# Design review: a helical minibinder for DinB

The target was the damage-inducible protein DinB from Bacteroidota, or possibly one domain of it, and the starting design was a 69-residue minibinder.

Target sequence: MRITPTFSTLFALMITANFALAQTDNSTLIVDWERAKAYTLEYMEAMPEESYSLQPTPEMRSFAQQMLHLTDGNYGFAANALGVESPSGFGDNEKVEDQSKANVIKLVTDGYDFIINAIKDSDPAKMGEKVTLFGRFEMSRKMALAKGFEHQTHHRGQTTVYLRLAGVTPPQEKLF

Starting design: QSLSRSERSEEAQELYKAYEKQIKELQKRIKEAEKKDDKNGEKSRELRRELEELEDKKADVAIKYFMDD

The predicted pose of the binder on its target:
Amino acid sequence: MRITPTFSTLFALMITANFALAQTDNSTLIVDWERAKAYTLEYMEAMPEESYSLQPTPEMRSFAQQMLHLTDGNYGFAANALGVESPSGFGDNEKVEDQSKANVIKLVTDGYDFIINAIKDSDPAKMGEKVTLFGRFEMSRKMALAKGFEHQTHHRGQTTVYLRLAGVTPPQEKLF
Amino acid sequence: QSLSRSERSEEAQELYKAYEKQIKELQKRIKEAEKKDDKNGEKSRELRRELEELEDKKADVAIKYFMDD
Repeated sequence: MRITPTFSTLFALMITANFALAQTDNSTLIVDWERAKAYTLEYMEAMPEESYSLQPTPEMRSFAQQMLHLTDGNYGFAANALGVESPSGFGDNEKVEDQSKANVIKLVTDGYDFIINAIKDSDPAKMGEKVTLFGRFEMSRKMALAKGFEHQTHHRGQTTVYLRLAGVTPPQEKLF
Repeated sequence: QSLSRSERSEEAQELYKAYEKQIKELQKRIKEAEKKDDKNGEKSRELRRELEELEDKKADVAIKYFMDD
């Protein structure tokens, strides 16, 4: 008895192809990071120039330092998750002398553009590959980017309190 | 607390960069030892254990810097 390729075989190939096509780009990841960039920029625009040095307590980062710190995070996570070379070193953005509103916005924007472009240039098929963060935590490239997303979210979220302390109503949360 | 946030951040950056420099030098020594293949790789294994210790120290600094608010 001769068995021709069945509809089940063709269906399995179509399902496999559709699953592979669903994993051929990083479009959802890019959309989320572009939204995160816009979200952070809204906070930075809303904060008055004179309040960029605001510290809730002496132990905490200033508003400017929070934004520059999350920017150092974006560079570091891009480099470690995607194997790209960062143009800045560890903590370099937070250390800059010019922490004016205009310069902080420029540096934060550059940092978001760096990780977004690194994601755009990356191979979606490699997102399951293992990397090691901080020389200690092994995970997939995709999970490492998720940790980076969580990190900038954490620090932006803290700055909601800074806006309130400066007498500013925070912009609406940009979850969508 | 005796150190300000800026002083803590600067201290962490300097320490991290110092470990990074030591790690880069050690990686060069490991490559050199591996080319010589000294005594069943005993030298390269010693250097790789030292590398792991330095990576752990660098990791501790980075974790404290990024995860301590």

The binder laid two helices against the target. On the first, R5, S6 and R8 met the target's E59 to Q65 stretch, while S9, Q13, Y16 and K17 lay along its F90 to K95 stretch. On the second, D60 formed a salt bridge with target R136, A62 and I63 packed near target F134, and Y65 and F66 both rested on target H69 and F90.

All structures and outcomes here came from computational prediction, and none was measured. In each trial, a script made replacements in the template, meaning the best design up to that point.

## The two helices

Trial 1 made the replacement E32->A, which was predicted to leave binding about the same. Neither side chain had a steady contact with the target, so this first-helix position probably mattered little to the interface. The starting design remained the template.

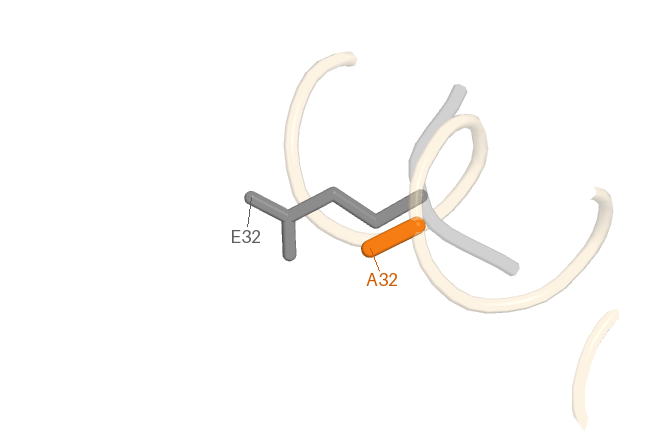
E32->A, with no target residue near enough to draw; close-ups show the old side chain in gray, the new one in orange and target residues in blue. Here and below, any dashes link polar atoms that lie close in one sampled model; some don't hold up in repeat predictions, and the text doesn't count them.

Trial 2 combined Y16->W, A59->L, Y65->R and D69->Q, and performed on a par with the template in silico. W16 lost the packing on target F90, while L59 added target G135 to its contact with R136. R65 kept only F90 of the tyrosine's target partners, and Q69 preserved the hydrogen bonds to target H154 and Q158. The first helix gave up several hydrogen bonds but gained contacts with target P58 and a salt bridge from R5 to target E94. Gains may have offset losses, and the set was not kept.

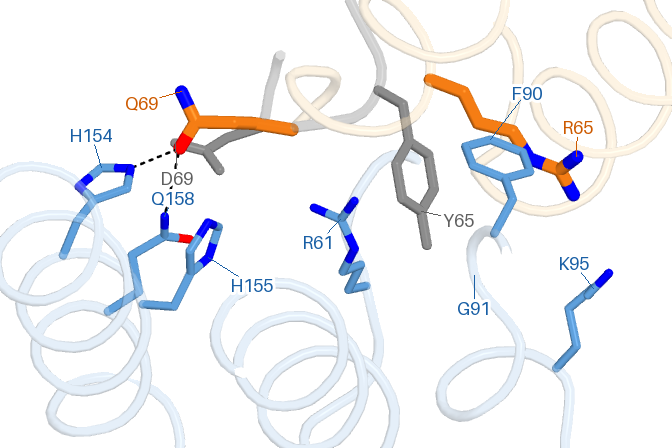
Y65->R and D69->Q, with target residues including R61, F90, H154 and Q158.

In trial 3, S4->T with Y16->F was expected neither to help nor to hurt. Binder position 4 stayed free of steady contacts, and F16 packed on target F90 as the tyrosine had, suggesting that the hydroxyl was dispensable. Binder Y65 gained a hydrogen bond to target H69, but the template stood.

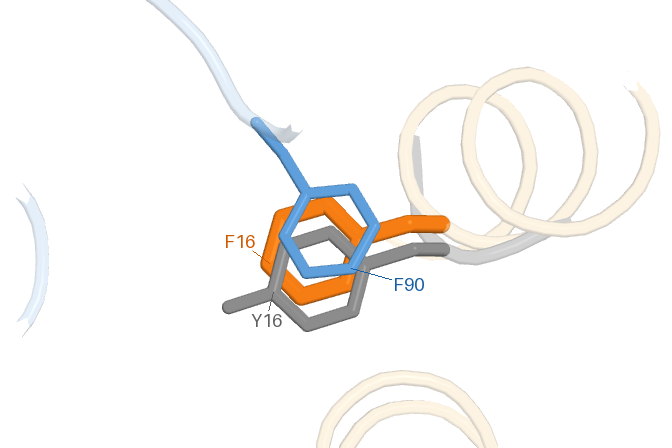
Y16->F beside target F90.

Trial 4 paired S2->P with S9->N and outperformed the template in silico. The contacts did not explain why: binder position 2 had no steady partner before or after, and N9 hydrogen-bonded to target E94 just as the serine had. Neither replacement could be credited separately, and both entered the template.

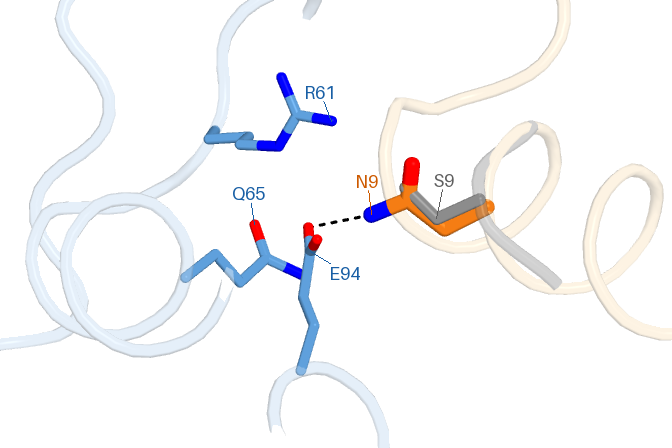
S9->N with target R61, Q65 and E94.

For A59->S, in trial 5, predicted binding was essentially unchanged. The alanine had only grazed target F134 and R136, whereas the serine hydroxyl bonded to the backbone of F134. Binder F66 also gained a backbone hydrogen bond to target H69. An exposed hydrogen bond often does little more than replace one with water, which may be why nothing came of it. The serine was set aside.

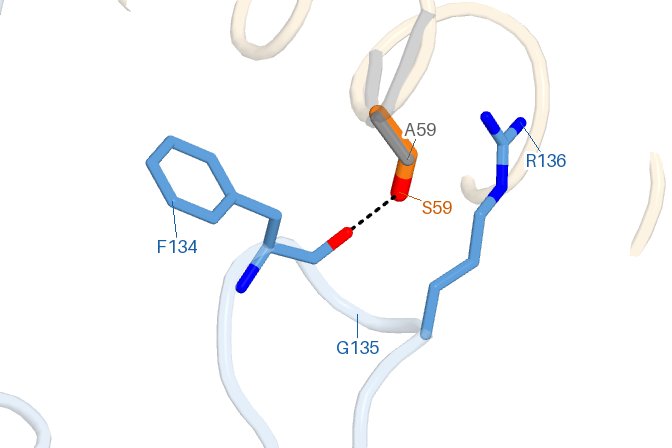
A59->S next to target F134, G135 and R136.

## Around target R61 and R136

Trial 6 tested R5->A, which was predicted to improve binding. The arginine had packed on target M60 and R61 and bonded to the backbone of E59, but it had also held a positive charge close to that of R61. Alanine kept only the packing on R61, and binder N9 went from hydrogen bonding with target E94 to packing on it. Relief of charge repulsion plausibly outweighed the lost contacts. A5 joined the template.

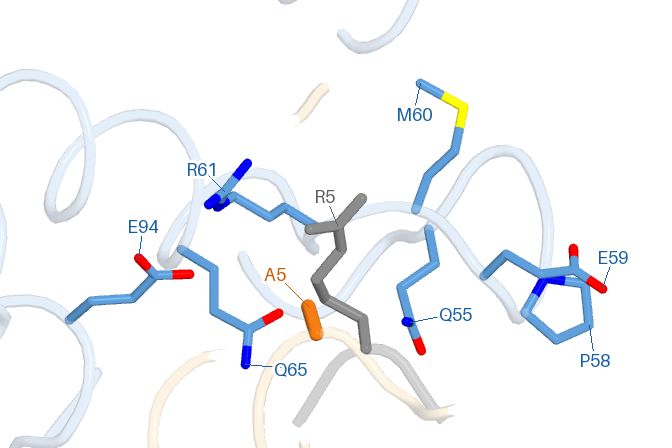
R5->A among target residues including P58, E59, M60 and R61.

Trial 7 brought together A59->I, A62->Q, D68->S and D69->L, and the combination underperformed in silico. I59 packed on target G135 and R136, S68 added a hydrogen bond to target R61, and L69 traded a backbone bond to target Q66 for packing on H154. Q62 kept target F90 but lost F134, and the first helix shed hydrogen bonds to target Q65 and D92. A polar amide may have suited the space between two phenylalanines poorly, although no single replacement could be blamed. All were dropped.

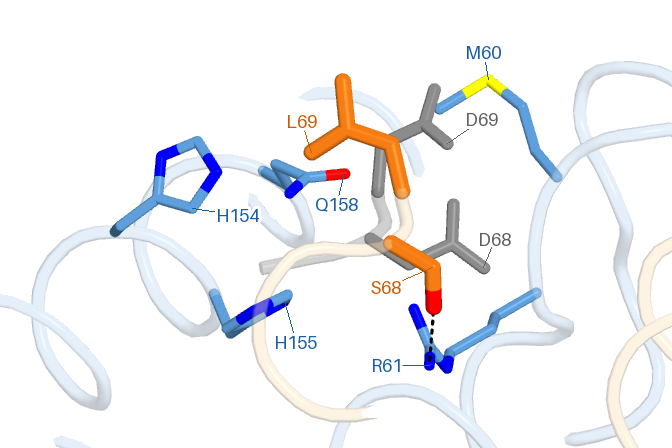
D68->S and D69->L with target M60, R61, H154, H155 and Q158.

The replacements in trial 8, R8->S and I63->T, were together expected to hurt binding. S8 lost the arginine's hydrogen bond to the backbone of target E59. T63, smaller and more polar than isoleucine, made only faint contact with target R136 and F137, where I63 had packed. Either loss could have been responsible, and new contacts from binder A5 to target P58 and M60 did not compensate. The template kept R8 and I63.

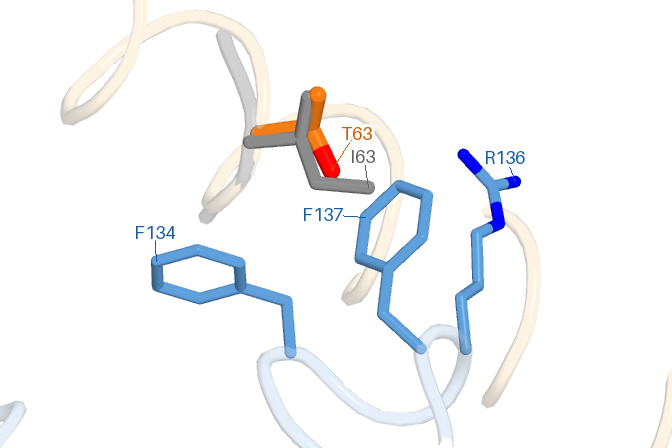
I63->T facing target F134, R136 and F137.

## The end of the second helix and its neighbours

In trial 9, Y65->L was predicted to impair binding severely, and it was rejected. In this template the tyrosine hydrogen-bonded to target H69, D72 and E94 and packed on H69, D72, F90 and G91. Leucine retained only F90, and binder Q13 lost its bond to target D92.

The site therefore seemed to favor a long side chain able to both pack and hydrogen-bond. Lost contacts were not the whole explanation, however, since R65 had also kept only F90 in trial 2 without an overall penalty. That arginine was long and polar, and it came with other replacements in an earlier template, any of which might have cushioned the loss.

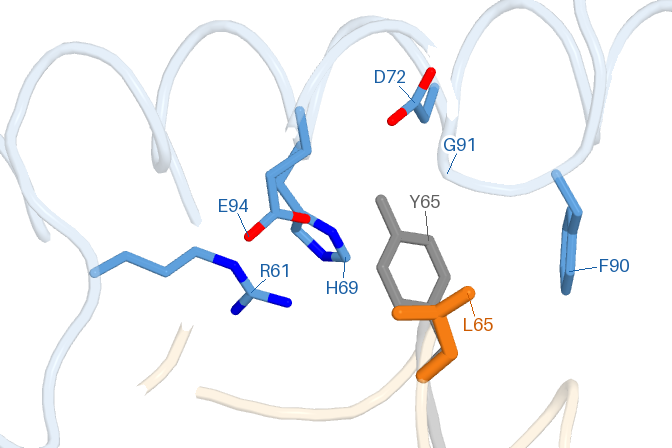
Y65->L with target residues including H69, D72, F90 and E94.

With A5->V and A12->G, the design in trial 10 underperformed in silico. V5 added target M60 and Q65 to the packing on R61, and G12 brushed target F90 as lightly as the alanine had. Elsewhere, binder Y65 lost its contacts with target H69 and its hydrogen bond to D72. Glycine and valine both favor helices less than alanine does, so a loosened or shifted first helix was a possible cause. Neither was carried forward.

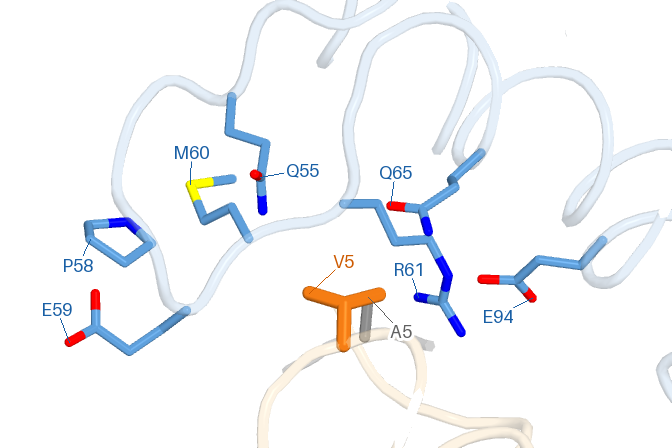
A5->V among target residues including M60, R61 and Q65.

Trial 11 tried D69->W and matched the template in silico. The binder's last residue kept its backbone hydrogen bond to target Q66 and added one to R61. The large ring found no steady packing, which may explain its lack of effect, and the template was left alone.

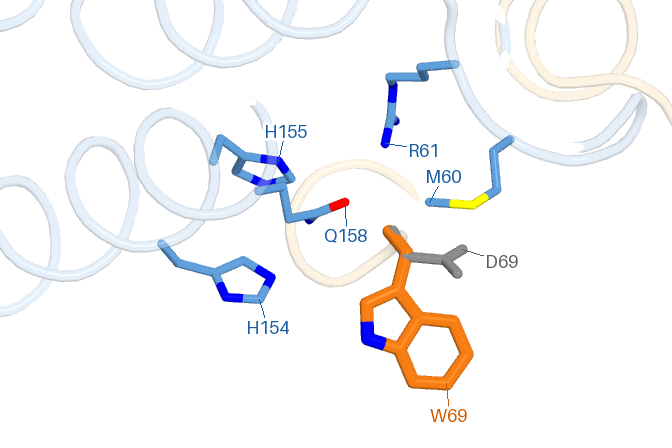
D69->W with target M60, R61, H154, H155 and Q158.

In trial 12, R49->A with A59->S made no appreciable difference to predicted binding. Binder position 49 had no steady target contact in either form. S59 again replaced the alanine's faint contacts with a bond to the backbone of target F134, and the pair was not adopted.

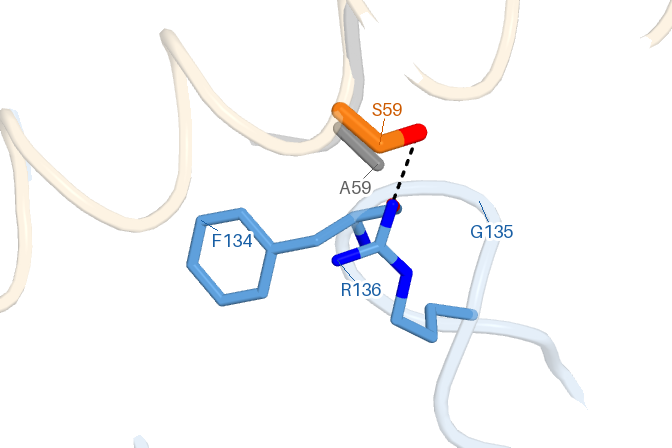
A59->S beside target F134, G135 and R136.

## The surface around target F90 and K95

Trial 13 combined Q13->F, A59->S, A62->I and D69->W, a set predicted to improve binding. F13 gave up the glutamine's hydrogen bonds to target D92 and the F90 backbone, but kept the packing on F90, G91 and K95. I62 placed a larger hydrophobic group on target F90 and F134, which the alanine had also touched. S59 bonded to the target's F134 backbone, and W69 packed on target M60, with its backbone bond moving from Q66 to R61. Binder A5 and N9 gained contacts along target P58 to R61, while binder F66 came off F90.

Because S59 and W69 had each been neutral alone, fuller hydrophobic coverage by F13 or I62 was the likelier explanation, though neither was isolated. All four replacements passed into the template.

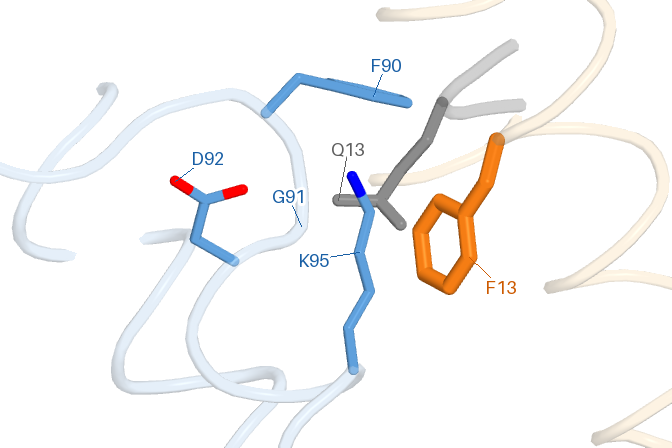
Q13->F with target F90, G91, D92 and K95.

Trial 14 made F13->E, which was expected to hurt binding. The glutamate still packed on target F90 and K95 and formed a salt bridge with K95, but it lost G91 and brought a negative charge near target D92. Binder K17 ended up near the like-charged target K95, and the recent gains at binder A5 and N9 disappeared. The salt bridge apparently could not repay the repulsion and the missing ring, so F13 stayed.

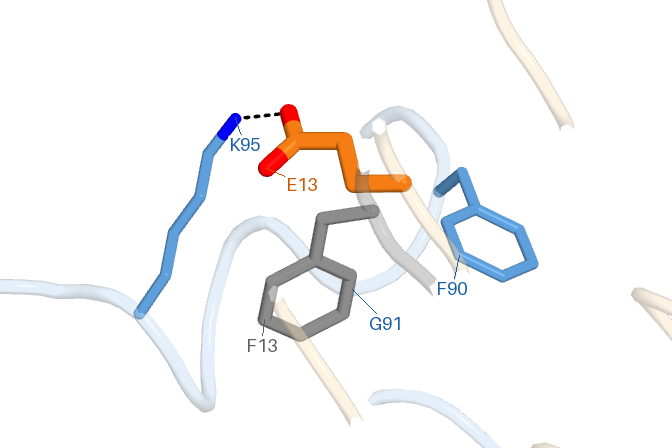
F13->E against target F90, G91 and K95.

In trial 15, F13->Y came out level with the template in silico. The tyrosine packed on target F90 and K95, though no longer on G91, and binder A12 gained packing on F90. An uncharged aromatic ring seemed sufficient, with or without a hydroxyl. The template did not change.

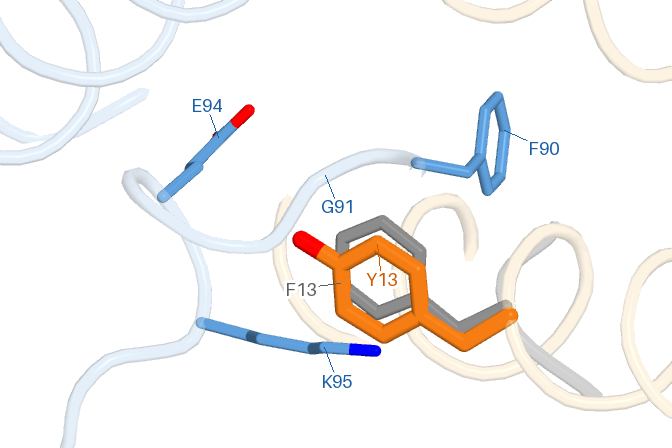
F13->Y with target F90, G91, E94 and K95.

## The final design

The best design was the one from trial 13, carrying S2->P, R5->A, S9->N, Q13->F, A59->S, A62->I and D69->W. It far outperformed the starting design in silico, and its interface was predicted with confidence.

Final design: QPLSASERNEEAFELYKAYEKQIKELQKRIKEAEKKDDKNGEKSRELRRELEELEDKKSDVIIKYFMDW

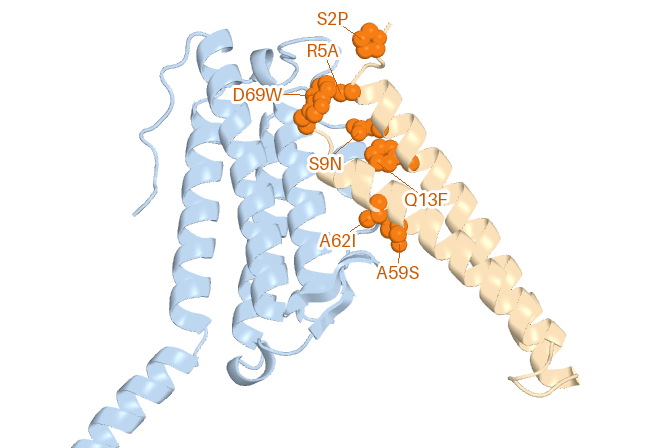
The final complex, with the target in pale blue, the binder in pale orange and side chains that differ from the start as orange spheres.

## What the target wanted from a binder

The predictions favored tyrosine at binder position 65, packing on target H69, F90 and G91 and hydrogen-bonding to H69, D72 and E94. Around it, they favored hydrophobic coverage of the target's phenylalanines: an aromatic ring at 13 on F90 and, on evidence from combined replacements, isoleucines at 62 and 63 on F90, F134 and F137. Near target R61, a small uncharged residue at binder position 5 was preferred, with R8 and N9 supplying hydrogen bonds. Binder F66 and the D60 salt bridge to target R136 persisted in the final design but were never varied. Binder positions 32 and 49 tolerated alanine, while serine at 59 and tryptophan at 69 made little difference alone.

The predictions most clearly disfavored leucine at 65, followed by like charges: arginine at 5 beside target R61 and glutamate at 13 beside target D92. More tentatively, they argued against polar residues at 62 and 63, shortening R8, and valine at 5 with glycine at 12. Throughout, an extra hydrogen bond or salt bridge was no assurance of better predicted binding.